# Mutating a nanobody against a Nitrospirota thioesterase domain-containing protein

The target is a thioesterase domain-containing protein from a Nitrospirota bacterium.

Target sequence, possibly one domain of the protein: MKFASASGRWLIEDYNGGPEGLMRSLTQKVVDELPQDALGHVKGFAEFDGGEVYVSSTLIPVEINLSTKGKFKGGAITANMVLVFAELTADIMEQALELGKQKVETGFNCRFIKERKR

Starting nanobody, numbered sequentially along the chain: DVQLVESGGGLVQAGGSLGLSCAASGTIGDVIVTGWYRQAPGKQREMVATSLMGRITKYADSAKGRFTISRDNAKNTVYLQMNSLKPEDTAVYYCNYLTISERAELSPYWGQGTQVTVSS

Every structure and outcome here reflects how a prediction model sees the interface, and none was measured in a lab.

## Thr50Gly + Ser101Lys

Thr50Gly + Ser101Lys is predicted to bind more weakly than the starting nanobody, which stays the current lead. Thr50 in CDR2 only grazes target Met1, and Ser101 in CDR3 only grazes target Lys43. The mutant cannot be placed reliably, so any explanation is tentative: glycine may loosen CDR2, or the new lysine may be repelled by Lys43.

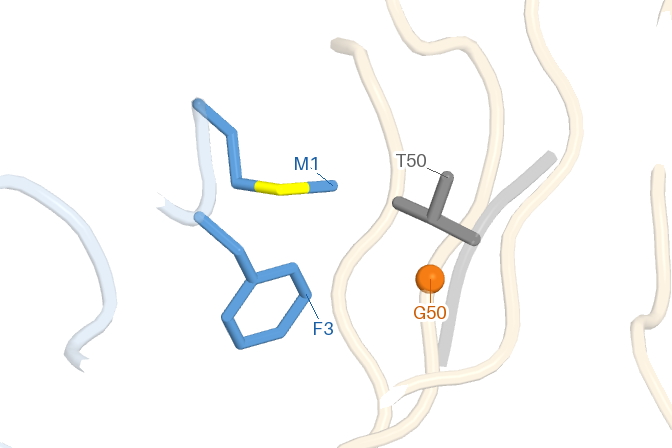
Thr50Gly, with the old side chain in gray, the new residue in orange, and target Met1 and Phe3 in blue. The close-ups each come from a single predicted structure, whose polar contacts are dashed; some don't hold up in repeat predictions, and the text doesn't count them.

## Ser51Asp + Leu52Trp + Ser101Arg

With Ser51Asp + Leu52Trp + Ser101Arg, predicted binding is much weaker. In the current lead, Leu52 in CDR2 rests against target Leu39 and Ala86, while Ser51 has no consistent partner. No dependable complex emerges for the mutant. Tryptophan may be too bulky here, and arginine again brings a positive charge near target Lys43, but the effects cannot be separated.

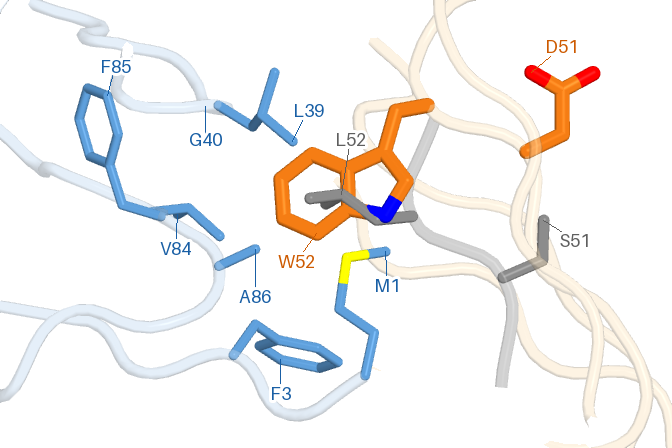
Leu52Trp and Ser51Asp, with target residues including Phe3, Leu39 and Ala86.

## Ile56Leu + Lys58Trp

The CDR2 pair Ile56Leu + Lys58Trp is predicted to bind more tightly and becomes the current lead. Both old side chains touched target Met1. Leu56 gives up that contact but stays against target Leu39, while Trp58 lies against target Lys2 and Ala86. Binder Met53 also picks up target His41.

A broad indole ring can cover both an alanine methyl group and the hydrocarbon stem of a lysine. That could explain the gain, though Leu56 may contribute too.

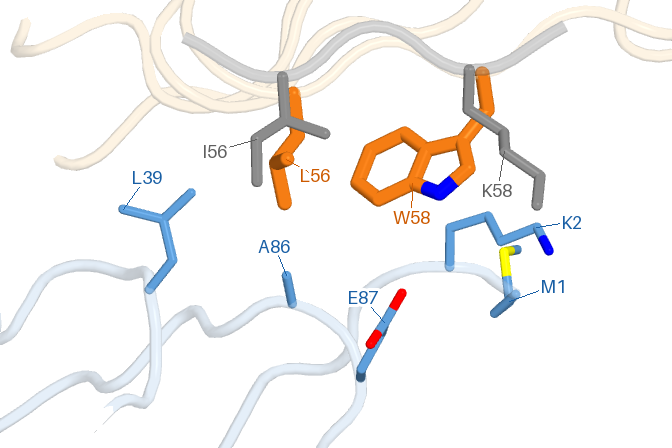
Ile56Leu and Lys58Trp, with target Met1, Lys2, Leu39, Ala86 and Glu87.

## Val33Gly + Trp58Asn

Val33Gly + Trp58Asn is expected to bind far more weakly than the current lead. Val33 in CDR1 leans on target Phe3, a contact that glycine has no side chain to maintain. Asn58 meets target Met1 in place of Lys2 and Ala86. Stripping nonpolar surface from two places at once is the likely cost.

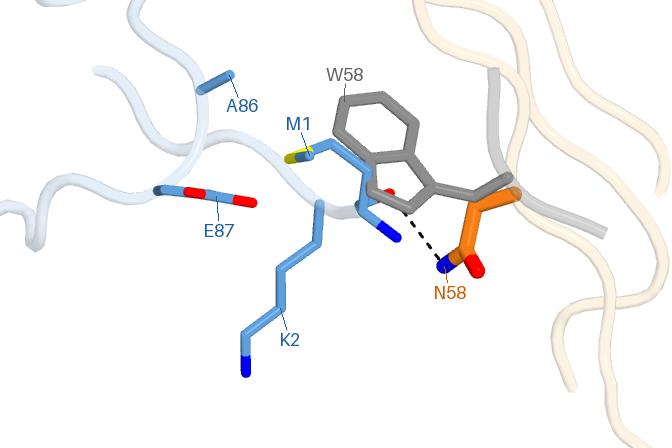
Trp58Asn, with target Met1, Lys2, Ala86 and Glu87.

## Leu52Ile + Met53Leu

Leu52Ile + Met53Leu tightens predicted binding, and both mutations are carried forward. Binder position 52 keeps its contact with target Ala86 and adds Phe85. Position 53 stays on target Gly40 but trades His41 for Leu39. Both swaps preserve hydrophobic character, so the benefit probably comes from a closer fit to this largely nonpolar patch.

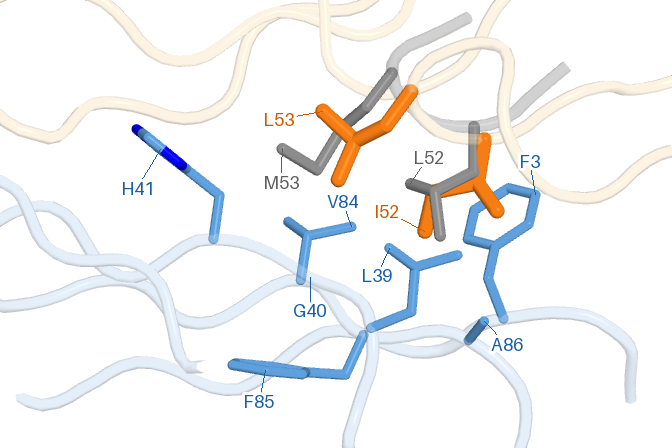
Leu52Ile and Met53Leu, with target residues including Leu39, Gly40, His41, Phe85 and Ala86.

## Leu53Phe + Leu56Val

The Leu53Phe + Leu56Val design is predicted to bind more weakly. Phe53 spreads beyond target Leu39 and Gly40 onto His41, Val84 and Phe85, and Val56 touches target Met1 as well as Leu39. Other contacts appear too, but binder Ile32 loses target His41, Thr50 loses target Phe3, and Ile52 loses target Phe85. The new ring may simply take over surface that its neighbors already covered.

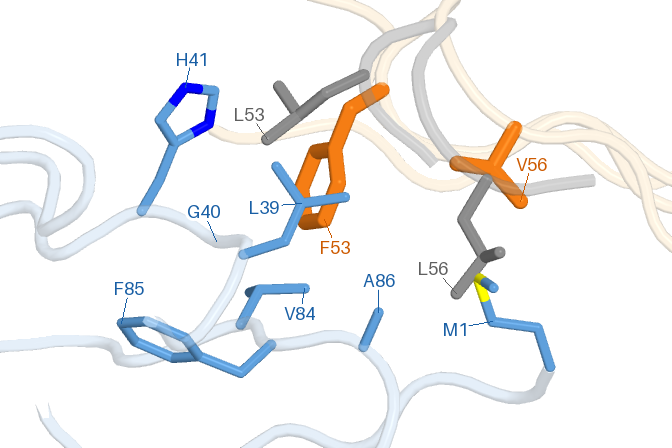
Leu53Phe and Leu56Val, with target residues including Met1, Leu39, His41, Val84 and Phe85.

## Leu53Tyr + Arg55Gly + Ala104Arg

Predicted binding weakens sharply with Leu53Tyr + Arg55Gly + Ala104Arg. In the current lead, Ala104 in CDR3 tucks against target Lys43, Gly44 and Asn80, with a backbone hydrogen bond to Asn80. Arg104 loses that bond, although it touches target Phe45 and Asn80 and forms salt bridges with Glu47 and Glu52.

The whole nanobody also shifts. Tyr53 moves from target Leu39 and Gly40 to His41, Gly55 lacks the arginine's contact with target Leu39, and Ile52 leaves target Phe85 and Ala86 for Phe3 and Leu39. The new salt bridges apparently cannot pay for this rearrangement.

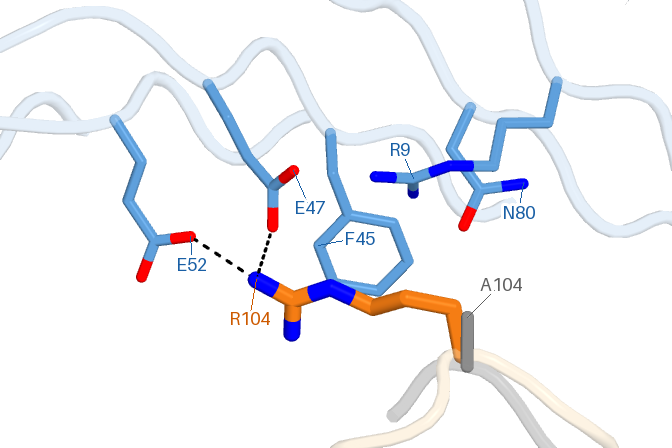
Ala104Arg, with the old binder overlaid on the new pose and target Arg9, Phe45, Glu47, Glu52 and Asn80 drawn.

## Ile28Leu + Ile52Phe + Ser101Asn

Ile28Leu + Ile52Phe + Ser101Asn is modelled as binding more tightly, making it the current lead. Where Ile52 reached target Phe85 and Ala86, Phe52 also reaches Phe3, Leu39, Gly40 and Val84. A flat, nonpolar ring seems well suited to spanning this patch.

Binder position 28 has no lasting target contact before or after, and Asn101 brushes target Lys43 just as serine did. Phe52 is therefore a plausible source of the gain, although it is not tested alone.

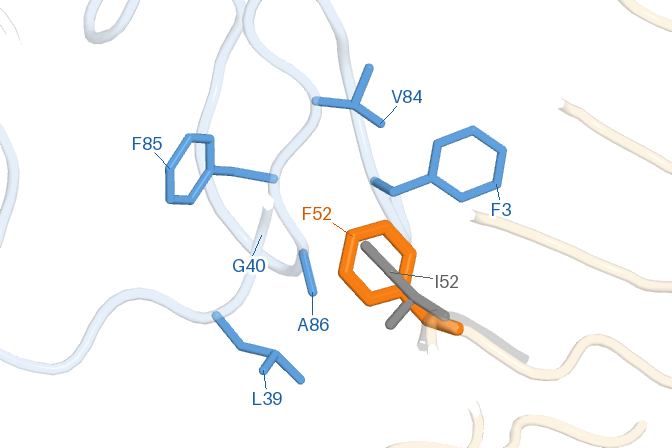
Ile52Phe, with target Phe3, Leu39, Gly40, Val84, Phe85 and Ala86.

## Phe52Lys + Ala104Val + Leu106Phe

Phe52Lys + Ala104Val + Leu106Phe is predicted to bind much more weakly, with no trustworthy placement on the target. Lysine would put a charge into the hydrophobic patch that Phe52 covers, and valine may crowd the spot where Ala104 meets target Lys43 and Gly44. Leu106 only skims target Ser5, Val82 and Val84, so its replacement is harder to judge.

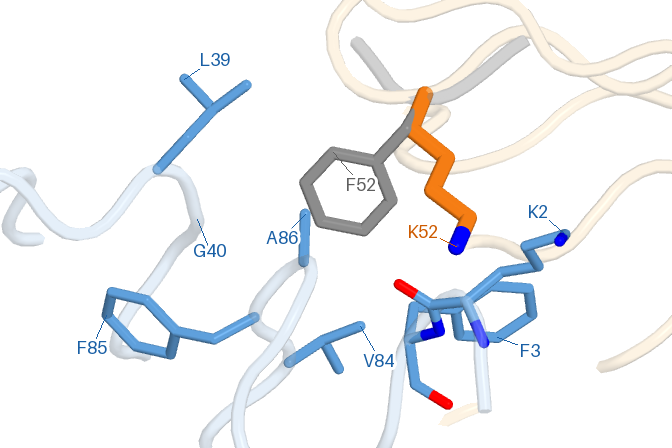
Phe52Lys overlaid on the earlier design's pose, with target residues including Phe3, Leu39, Val84 and Phe85.

## Leu53Pro + Leu56Tyr + Ala104Glu

For Leu53Pro + Leu56Tyr + Ala104Glu, the prediction is far weaker binding. Both binder leucines normally sit against target Leu39, and Ala104 lies close to the target strand at Gly44. The mutant's position is uncertain, but proline could distort CDR2, and tyrosine or glutamate could be too large for the space available.

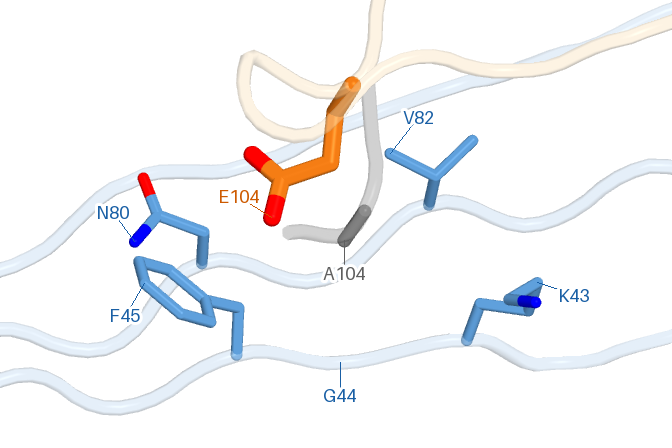
Ala104Glu, with target Lys43, Gly44, Phe45, Asn80 and Val82.

## Trp58Asn + Glu102Gln

Trp58Asn + Glu102Gln weakens predicted binding. Asn58 again touches target Met1 instead of Lys2 and Ala86. Gln102 keeps the glutamate's contact with target Tyr54, but neighboring binder Arg103 loses its salt bridge to target Glu52. Either loss could matter, and the second shows why unchanged residues are worth checking too.

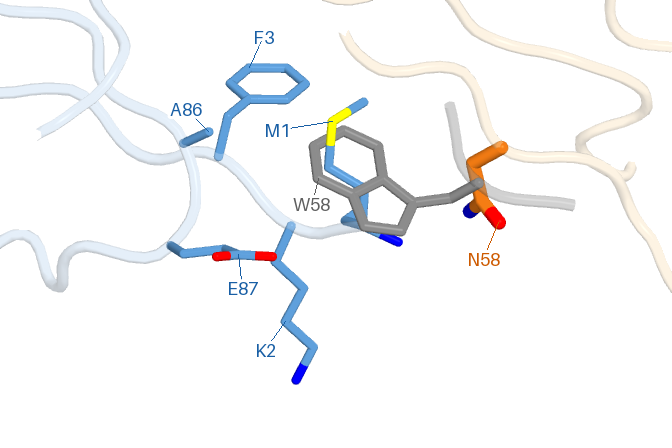
Trp58Asn, with target Met1, Lys2, Phe3, Ala86 and Glu87.

## Val33Ile + Arg103His

The nanobody carrying Val33Ile + Arg103His is expected to bind more weakly. Ile33 still meets target Phe3, and binder Leu106 settles against target Val84. His103 retains the contact with target Phe45 and the backbone hydrogen bond to Asn80, but the salt bridges to Glu47 and Glu52 disappear. Histidine is shorter than arginine and mostly neutral, so lost charge pairing is the likeliest explanation.

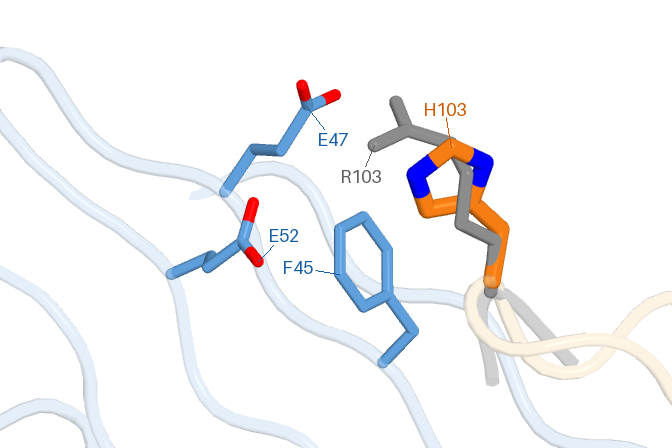
Arg103His, with target Phe45, Glu47 and Glu52.

## Ile32Thr + Phe52Ile + Trp58Asp

Ile32Thr + Phe52Ile + Trp58Asp brings a large drop in predicted binding. Thr32 keeps target Val84 but loses His41, Ile52 retreats to target Phe85 and Ala86, and Asp58 exchanges target Lys2 and Ala86 for Met1. Binder Ala104 also loses its backbone hydrogen bond to target Asn80. Smaller side chains, two of them polar, probably leave too much of the nonpolar surface uncovered.

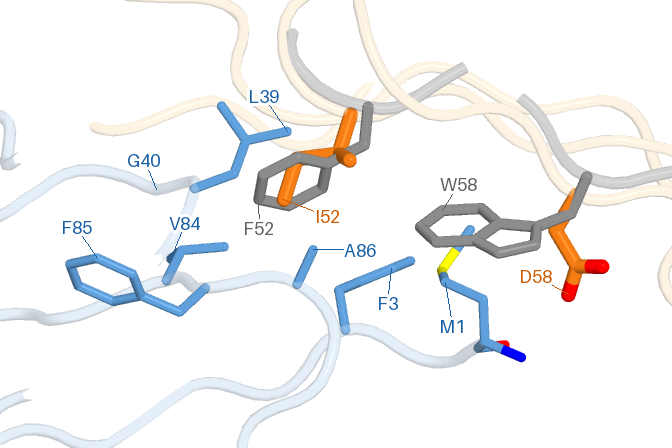
Phe52Ile and Trp58Asp, with target residues including Met1, Phe3, Leu39, Phe85 and Ala86.

## Phe52Val + Ile100Pro + Glu102Leu

Phe52Val + Ile100Pro + Glu102Leu is computed to bind far more weakly, and no convincing binding mode appears. Valine is probably too short to span the Phe52 patch. Proline replaces an isoleucine that lies across target Lys43, Val82 and Val84, and may also bend CDR3. What Leu102 does to the contact with target Tyr54 is unknown.

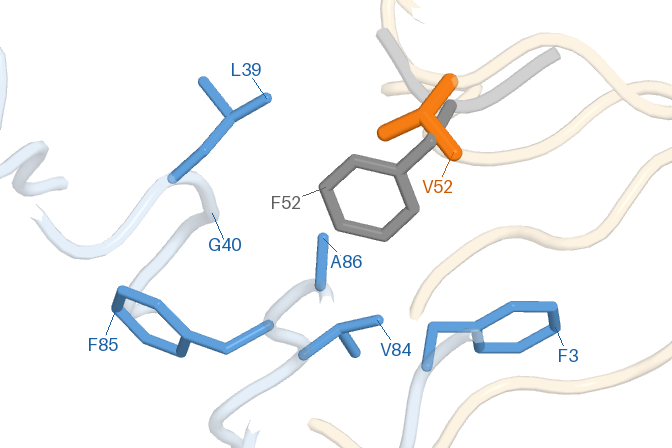
Phe52Val overlaid on the earlier design's pose, with target residues including Phe3, Leu39, Val84 and Ala86.

## Ile32Pro + Val33Ala + Phe52Ser

With Ile32Pro + Val33Ala + Phe52Ser, the design is predicted to bind more weakly. Pro32 holds target Val84 but not His41, Ala33 stays on target Phe3, and Ser52 retains only Phe3 from the ring's broad footprint. Binder Arg55 loses target Leu39, and Trp58 loses target Ala86. Meanwhile, Leu53 moves from target Leu39 onto Val84, Phe85 and Ala86, which may partly make up for the missing ring.

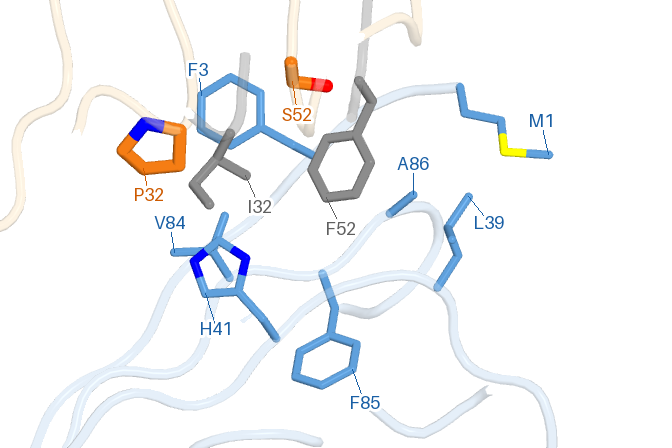
Phe52Ser and Ile32Pro, with target residues including Phe3, Leu39, His41 and Val84.

## Val33Ile + Phe52Pro

Val33Ile + Phe52Pro is predicted to bind much more weakly. In the current lead both positions touch target Phe3, but the mutant's contacts cannot be assigned reliably. Isoleucine is a modest change, whereas proline removes the aromatic ring and constrains the CDR2 backbone, making it the stronger suspect.

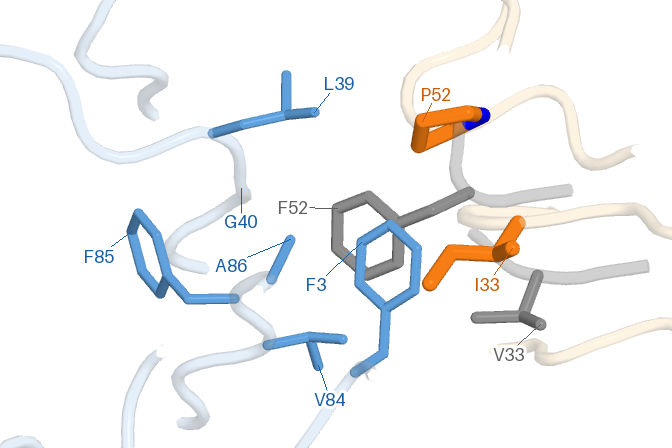
Phe52Pro and Val33Ile, with target Phe3, Leu39, Gly40, Val84, Phe85 and Ala86.

## The final design and what the target wants

The best design overall is Ile28Leu + Leu52Phe + Met53Leu + Ile56Leu + Lys58Trp + Ser101Asn. It is predicted to bind far more tightly than the starting nanobody, with a confidently modelled interface.

Final sequence: DVQLVESGGGLVQAGGSLGLSCAASGTLGDVIVTGWYRQAPGKQREMVATSFLGRLTWYADSAKGRFTISRDNAKNTVYLQMNSLKPEDTAVYYCNYLTINERAELSPYWGQGTQVTVSS

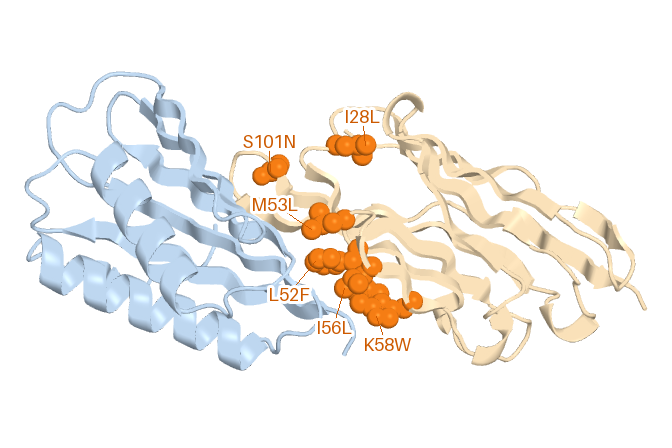
The final complex, with the target in pale blue, the binder in pale orange and side chains that differ from the start as orange spheres.

The predictions favor a hydrophobic CDR2. Phe52 spans the target patch formed by Phe3, Leu39, Gly40 and Val84 through Ala86. Leucines at 53 and 56 join Arg55 around target Leu39, and Trp58 covers target Lys2 and Ala86. Aliphatic side chains in the other loops extend this surface, with Val33 and Leu98 on target Phe3, and Ile32 and Ile100 on target Val84.

They also favor keeping the original polar anchors. Binder Arg103 supplies a long, positive side chain for target Glu47 and Glu52, and both it and the small Ala104 make backbone hydrogen bonds to target Asn80. Glu102 rests on target Tyr54, and Asp30, which is never varied, pairs with target Lys43.

Designs with weaker predicted binding suggest what to avoid: small, charged or oversized residues at binder position 52, aromatics at 53, short polar residues at 58, positive charge at 101, larger side chains at 104, and new glycines or prolines in the binding loops. These mutations all come in combinations, so the case against each one is an inference.